# A nanobody against a plant small ubiquitin-related modifier

The surface covered by this nanobody consisted of a short helix and the loops around it, where hydrophobic side chains lay among acidic and basic ones. It belonged to a small ubiquitin-related modifier (SUMO) from Brassicaceae.

Target sequence: MVSSSTTISASTASKSRSLTPQRKITLKVKTQQDGREDVYKIGYNAHMKKLMDACCTKRNFEKDTVRFIFGRKELKPRQTPAQLMMEEGDIIDLVTEQGGG

Starting nanobody: ELQLVESGGGLVQAGGSLTVSCAASGRDFIVLREGWSRQAPGKERELVAGIYEGDGIVYADTVKGRFTISRDNAKNTLYLQMNSLKPEDTAMYYCAAYVIESNGRYTYYWGQGTQVTVSG

Predicted starting complex, target first:
């Protein structure tokens, strides 16, 4: 299977498209304790620290009291949505000692 | 647990081609998303190519038209065919997978990387 100059085919019979790495992606942060979801937009190649800091500021959480979980792994501040292959609307679980608002 | 093992890296001249592979081994998992990232010396890791749920394929602008991502479902192996290689493509190449495990949980895994060096 051979793709065009701007799109590449998979080994299966699938559609090909291109994705601009500078675009923003919308992610949800769900607090496990109370189920509250908050929505954040972040650059697809931005560090997750940006989302973590925004969440802690919005929720008035201290950074040392929270853990952000994606795919059963704790997110690291320098990881990006691109590295983690996140999709629009993906859910990040937040575990906190402080509880939710 | 799932293990991802990359192979096929090496030294290649500019303009040349190389295929890197990522074999997934383990019990009772289904791959939902998988892809390749790379990290050059002194640079941050960047996504190179990915296959998302629904078989959507994405590429970084810097590799479009030159790289092809593909997978062999029978071998549980992900490939990256790299053509028209440039010295700027020199990097450690990592595979990653987002899977459903037998317990129904979603888990993210990284490989350990394979080095690609493009001379000239």
């Amino acid at each position: 299977m051979v793709s065009s100059s701007t799109t590449i085919s998979a080994s299966t019979a699938s559609k090909s498209r291109s994705l601009t790495p500078q675009r923003k992606i919308t992610l949800k942060v769900k607090t496990q304790q109370d189920g509250r979801e908050d929505v954040y937009k972040i650059g697809y190649n931005a560090h997750m620290k940006k989302l973590m800091d925004a969440c802690c500021t919005k929720r008035n959480f201290e950074k040392d009291t929270v853990r952000f979980i994606f795919g059963r792994k704790e997110l690291k501040p320098r990881q990006t949505p691109a590295q983690l292959m996140m999709e629009e609307g993906d859910i990040i679980d937040l575990v906190t000692e402080q509880g939710g608002g | 647990e799932l293990q991802l093992v990359e192979s096929g890296g090496g030294l290649v001249q500019a303009g040349g081609s190389l295929t890197v592979s990522c074999a997934a081994s383990g019990r009772d998992f289904i791959v939902l998303r998988e892809g390749w990232s790379r990290q050059a010396p002194g640079k941050e890791r960047e996504l190179v190519a990915g296959i998302y749920e629904g078989d959507g394929i994405v590429y970084a602008d810097t590799v479009k038209g030159r790289f092809t991502i593909s997978r062999d479902n029978a071998k549980n192996t992900l490939y990256l065919q790299m053509n028209s290689l440039k010295p700027e493509d020199t990097a450690m190449y990592y595979c990653a997978a987002y899977v459903i495990e037998s317990n129904g949980r979603y888990t993210y895994y990284w490989g350990q990387g394979t080095q690609v060096t493009v001379s000239g």

All structures and outcomes here were computed from models of the interface, not measured. Residues are numbered sequentially along each chain, without an antibody numbering scheme. Each step made one or two replacements in the baseline, the best design up to that point.

## CDR2 and the target's loops

The replacement I57L left the ranking about the same. In the binder's CDR2, Ile57 had formed a backbone hydrogen bond with target Arg17, and leucine kept it while also resting against target Ala10. The pose shifted, giving binder Tyr59 backbone bonds to target Arg17 and Leu19 and costing binder Tyr108 its bond to target Lys73. These changes brought no net advantage, and isoleucine stayed.

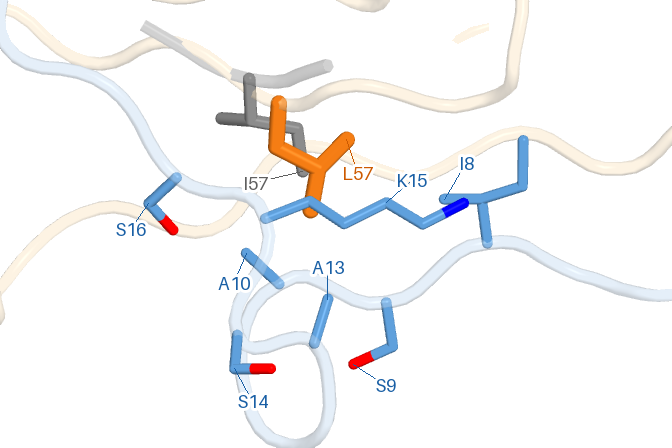
I57L near target Ala10, Lys15 and Ser16, with the old side chain in gray, the new one in orange and target residues in blue. The close-ups each come from a single predicted structure, whose polar contacts are dashed; the description keeps to bonds found in a majority of the models.

With Y52I, the design was predicted to bind about as well as the baseline. Binder Tyr52 had hydrogen-bonded to target Tyr44 and lain against Met85 and Glu87; isoleucine reached only Glu87. As the pose adjusted, binder Arg33 met target Met85, and binder Tyr59 engaged target Ser16 and Arg17, which may have offset the loss. The replacement was not kept.

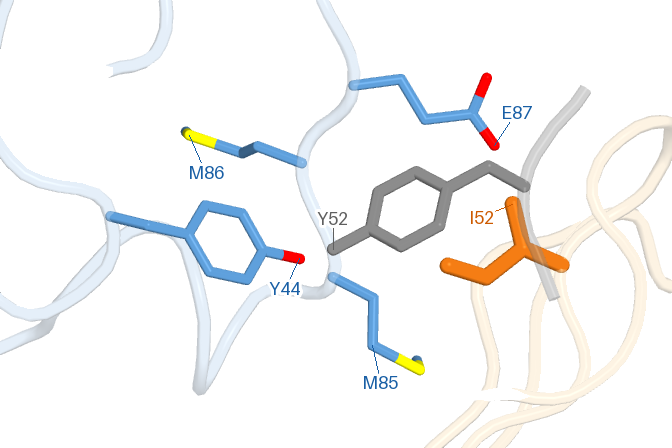
Y52I beside target Tyr44, Met85 and Glu87.

Y59K also ranked level with the baseline and was set aside. Binder Tyr59 had only grazed target Arg17 and Leu19, so there may have been little to lose, although the variant's placement was too uncertain to confirm this.

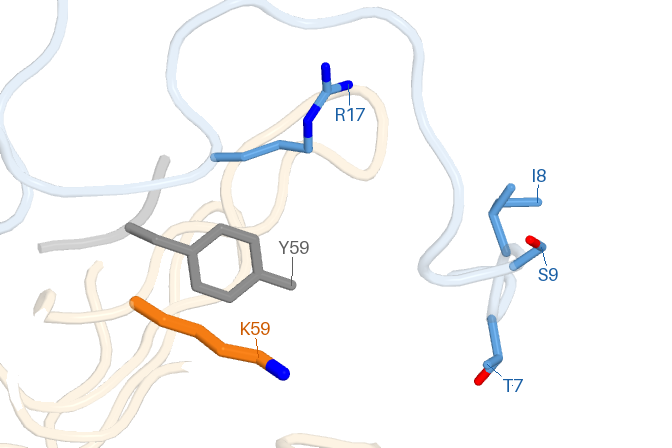
Y59K with target Thr7, Ile8, Ser9 and Arg17.

## CDR1 and CDR3 around the target's helix

R33I, in CDR1, was predicted to bind worse. Binder Arg33 had formed salt bridges with target Glu87 and Asp90 and a hydrogen bond to the backbone of target Met85. No reliable pose emerged for the variant, but a short hydrocarbon side chain can make none of those bonds, which probably explained the decline.

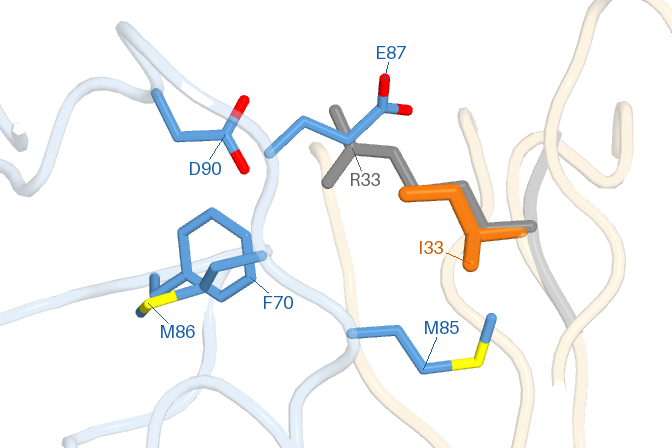
R33I laid onto the earlier pose, with target Met85, Glu87 and Asp90.

The next step, Y108F in CDR3, ranked far better and became the baseline. Binder Tyr108 had sat against target Phe70 and Leu84, with hydrogen bonds to target Gly71, Lys73 and Gln83. Phenylalanine retained only the Leu84 contact and the backbone bond to Gly71, while the pose moved and binder Asp61 gained a hydrogen bond to target Ser18. Removing the hydroxyl may have let the ring settle more comfortably in nonpolar surroundings, but the contacts alone did not explain so large a gain.

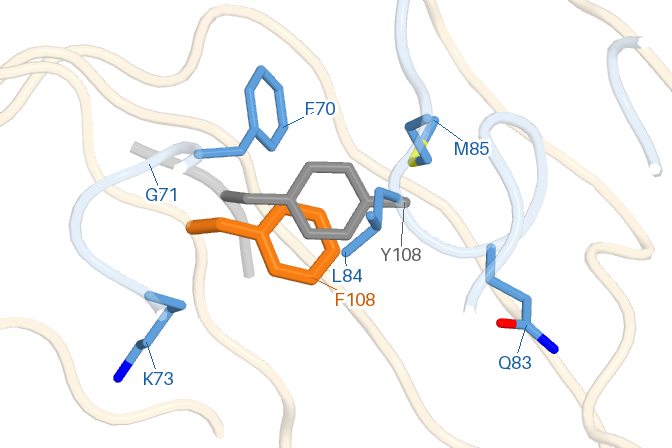
Y108F among target Phe70, Gly71, Gln83 and Leu84.

Combining Y52F with F108R gave a far worse ranking. The variant could not be placed with confidence. Phenylalanine lacked the hydroxyl that had bonded to target Tyr44, and arginine put a charge where a ring had covered target Leu84. The charge seemed the likelier problem, but this step did not separate the two.

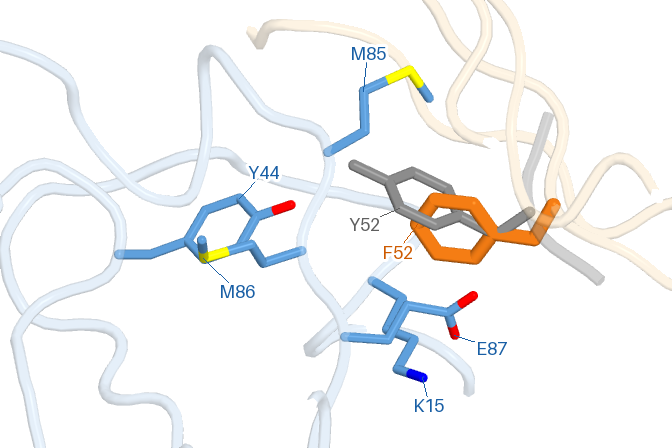
Y52F laid onto the earlier pose, with target Tyr44, Met85 and Glu87.

For R33G, predicted binding was far worse, and the pose was unresolved. Glycine left no side chain to pair with target Glu87 and Asp90. Together with the isoleucine result, this suggested that the acidic patch favored arginine's charge and reach.

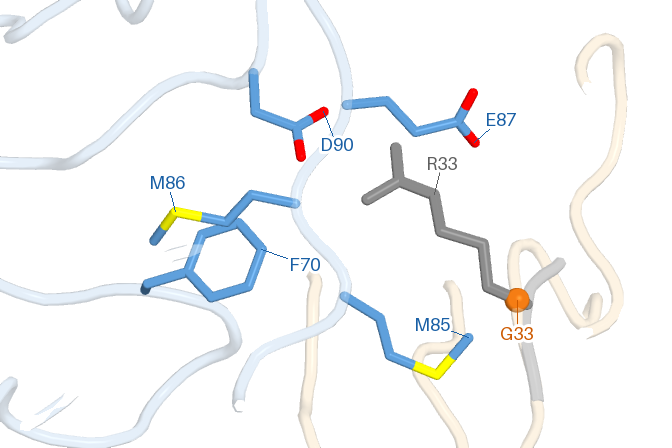
R33G laid onto the earlier pose, near target Met85, Glu87 and Asp90.

## CDR2 and CDR3 across the target's face

I57L, tried again on the Phe108 baseline, made no appreciable difference to the ranking. Here binder Ile57 only brushed target Lys15 and Ser16, whereas leucine contacted target Ile8 and made a backbone bond with target Arg17. The target's N-terminal stretch may be too flexible for such contacts to count for much, and the baseline stood.

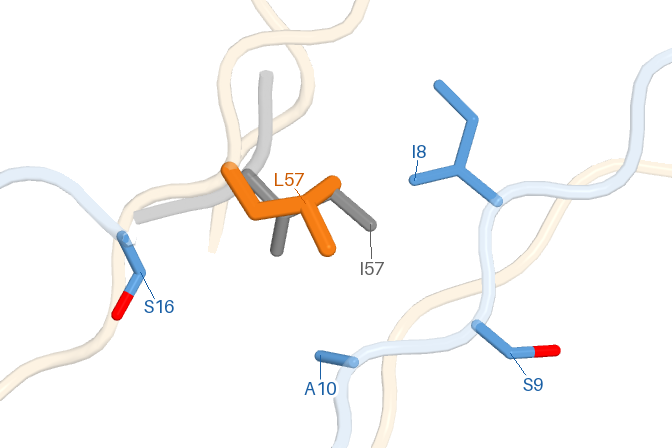
I57L with target Ile8, Ala10 and Ser16, the old binder laid onto the new pose.

The pair Y52W and Y98R was predicted to bind far worse. Binder Tyr52 had contacted target Tyr44, Met85 and Glu87, and Tyr98 in CDR3 had leaned on target Phe70. Tryptophan might have been too bulky, or arginine a poor substitute for a ring; without a trustworthy pose, the cause remained open.

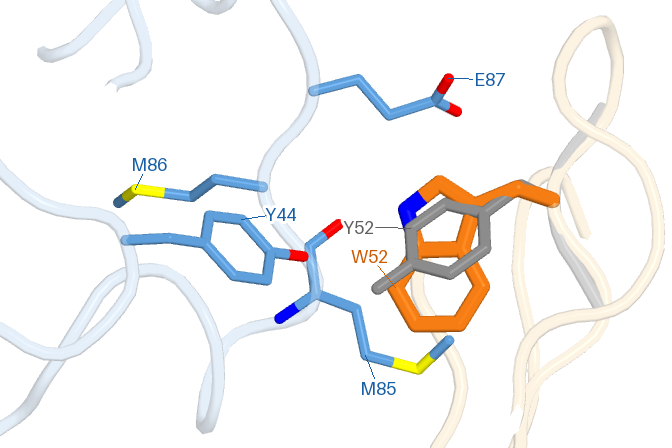
Y52W laid onto the earlier pose, beside target Tyr44, Met85 and Glu87.

G50L with E53R, both in CDR2, ranked far worse. Binder Leu50 pressed against target Met85, which glycine had scarcely reached, while binder Arg53 found no steady partner, even though the glutamate it replaced had been near target Glu87. Binder Ala96 and Phe108 also gained contact with Met85, but binder Tyr52 lost both Met85 and Tyr44. Leucine may have crowded out the tyrosine, although neither replacement was tested alone.

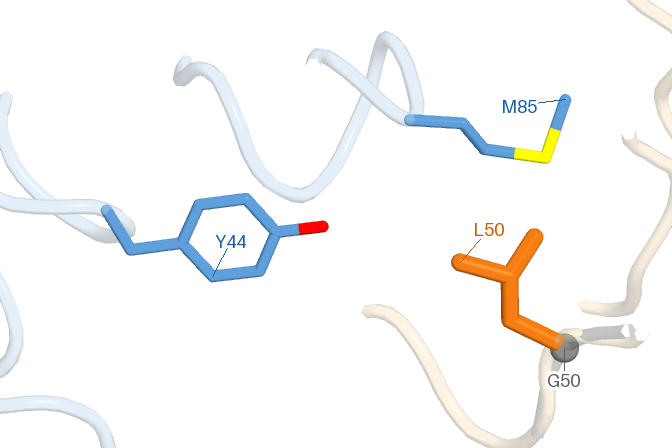
G50L with target Tyr44 and Met85, the old binder laid onto the new pose.

After Y106W in CDR3, the design was predicted to bind far worse. Binder Tyr106 had made only glancing contact with target Gly71 and Arg72, and the variant had no dependable pose. The contacts did not explain the drop; perhaps the larger ring disturbed the loop.

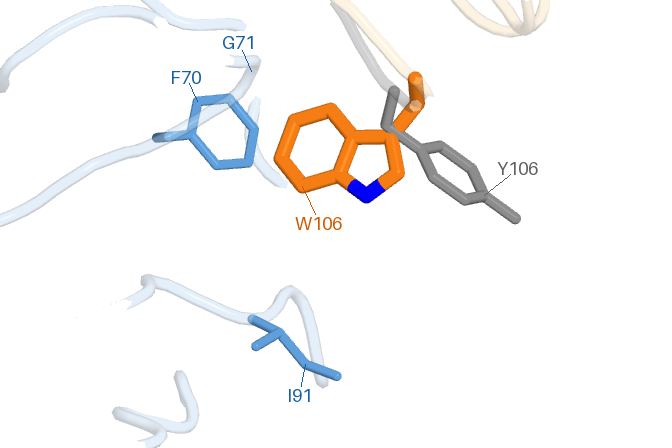
Y106W laid onto the earlier pose, with target Phe70, Gly71 and Ile91.

Y52F together with V58L ranked better, and both were carried forward. Binder Phe52 gave up the hydrogen bond to target Tyr44 but stayed against Met85 and Glu87. Binder Leu58 kept valine's contact with target Leu19 and extended to Arg17. The backbones of binder Gly54 and Asp55 also gained hydrogen bonds to target Glu87, and binder Phe108 reached target Met85. CDR2 seemed to fit more closely, with the credit belonging to the pair.

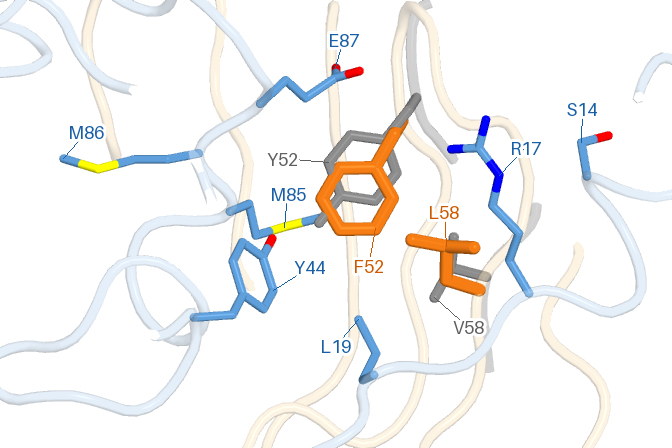
Y52F and V58L with target Arg17, Leu19, Tyr44, Met85 and Glu87.

## The surroundings of target Glu87 and Arg72

G56R left predicted binding essentially unchanged and was not adopted. Binder Gly56 had no consistent contact, and arginine formed a salt bridge with target Glu87. However, the pose shifted and the backbone bonds from binder Gly54 and Asp55 to that glutamate disappeared. One way of holding Glu87 had apparently been traded for another.

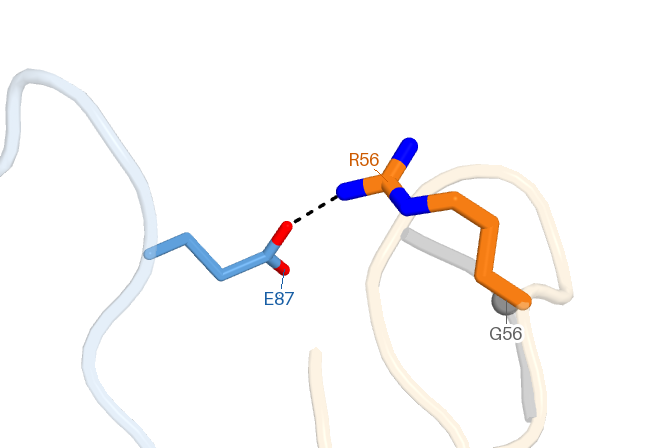
G56R with target Glu87.

A step combining F52V and E101Y ranked far worse. Binder Val52 touched target Glu87 but no longer Met85, and the Gly54 and Asp55 backbone bonds were lost as the binder moved. In CDR3, Glu101 had lain at the edge of target Arg72, while tyrosine made no lasting contact. Poorer packing, the loss of a weak charge attraction, or both could have been responsible.

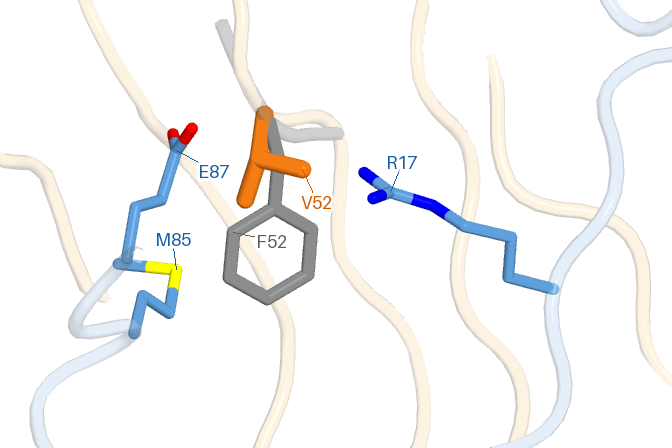
F52V with target Arg17, Met85 and Glu87, the old binder laid onto the new pose.

The Y106R variant was predicted to bind better and became the baseline. Like tyrosine, arginine only skimmed target Gly71 and Arg72, and binder Asp61 lost its bond to target Ser18, so the contacts offered no explanation. Given the tryptophan result, a flexible, polar side chain may have suited this peripheral position better than a large ring.

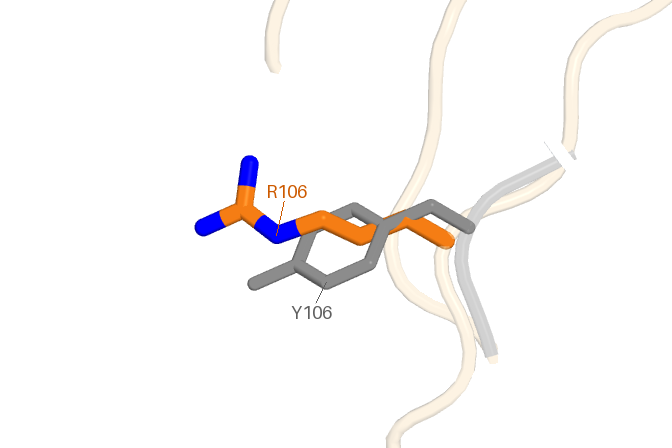
Y106R, with no target residue near enough to be drawn.

E53S ranked worse, so glutamate stayed. Binder Glu53 had bonded through its backbone to target Glu87, despite their like charges. Serine kept that bond, added one from its side chain and removed the apparent repulsion. The local chemistry looked favorable and did not account for the result.

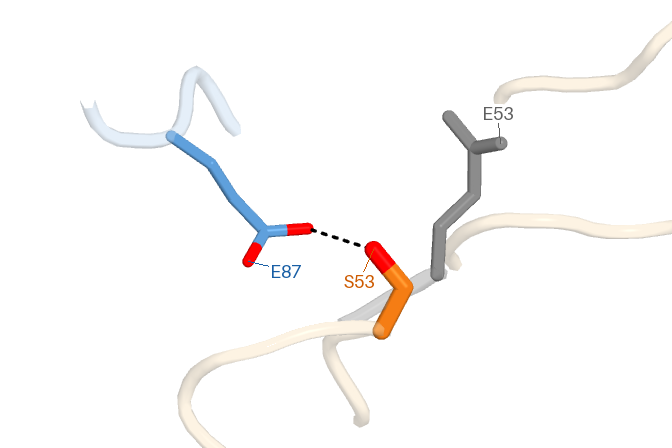
E53S beside target Glu87.

## The interface as a whole

The best design carried Y52F, V58L, Y106R and Y108F. It ranked far better than the starting nanobody, and its interface was predicted with moderate confidence.

Final nanobody: ELQLVESGGGLVQAGGSLTVSCAASGRDFIVLREGWSRQAPGKERELVAGIFEGDGILYADTVKGRFTISRDNAKNTLYLQMNSLKPEDTAMYYCAAYVIESNGRRTFYWGQGTQVTVSG

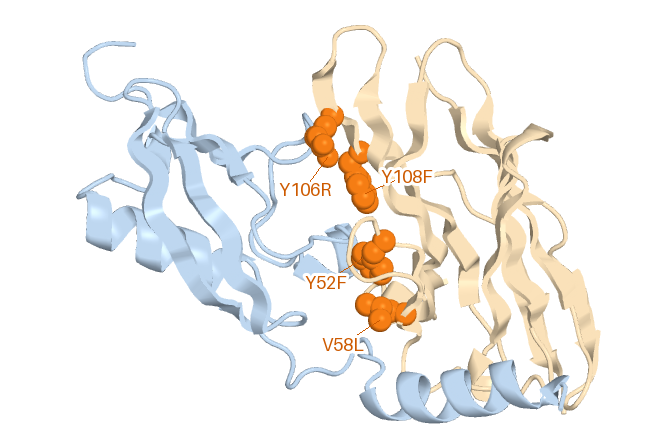
The whole final complex, with the target in pale blue, the binder in pale orange and side chains that differ from the start as orange spheres.

The predictions favored a binder with Arg33 facing target Glu87 and Asp90, and with Phe108, rather than tyrosine, against target Leu84. In CDR2 they favored the nonpolar pair Phe52 and Leu58, covering target Met85 and Leu19, with the backbone of binder residues 53 to 55 holding target Glu87. Arginine was preferred at binder position 106, and glutamate over serine at 53, for reasons that remained unclear. Binder Tyr98 covered target Phe70. The framework supplied further contacts that were never varied: Glu44 with target His47 and Arg78, Leu47 with target Leu19, Ala82 and Met85, and Arg45 and Trp110 with target Gln83.

The predictions argued against removing the binder's Arg33 or placing tryptophan at 106. Less firmly, because these replacements came in pairs, they disfavored arginine in place of the rings at 98 and 108, and added bulk at 50 or 52.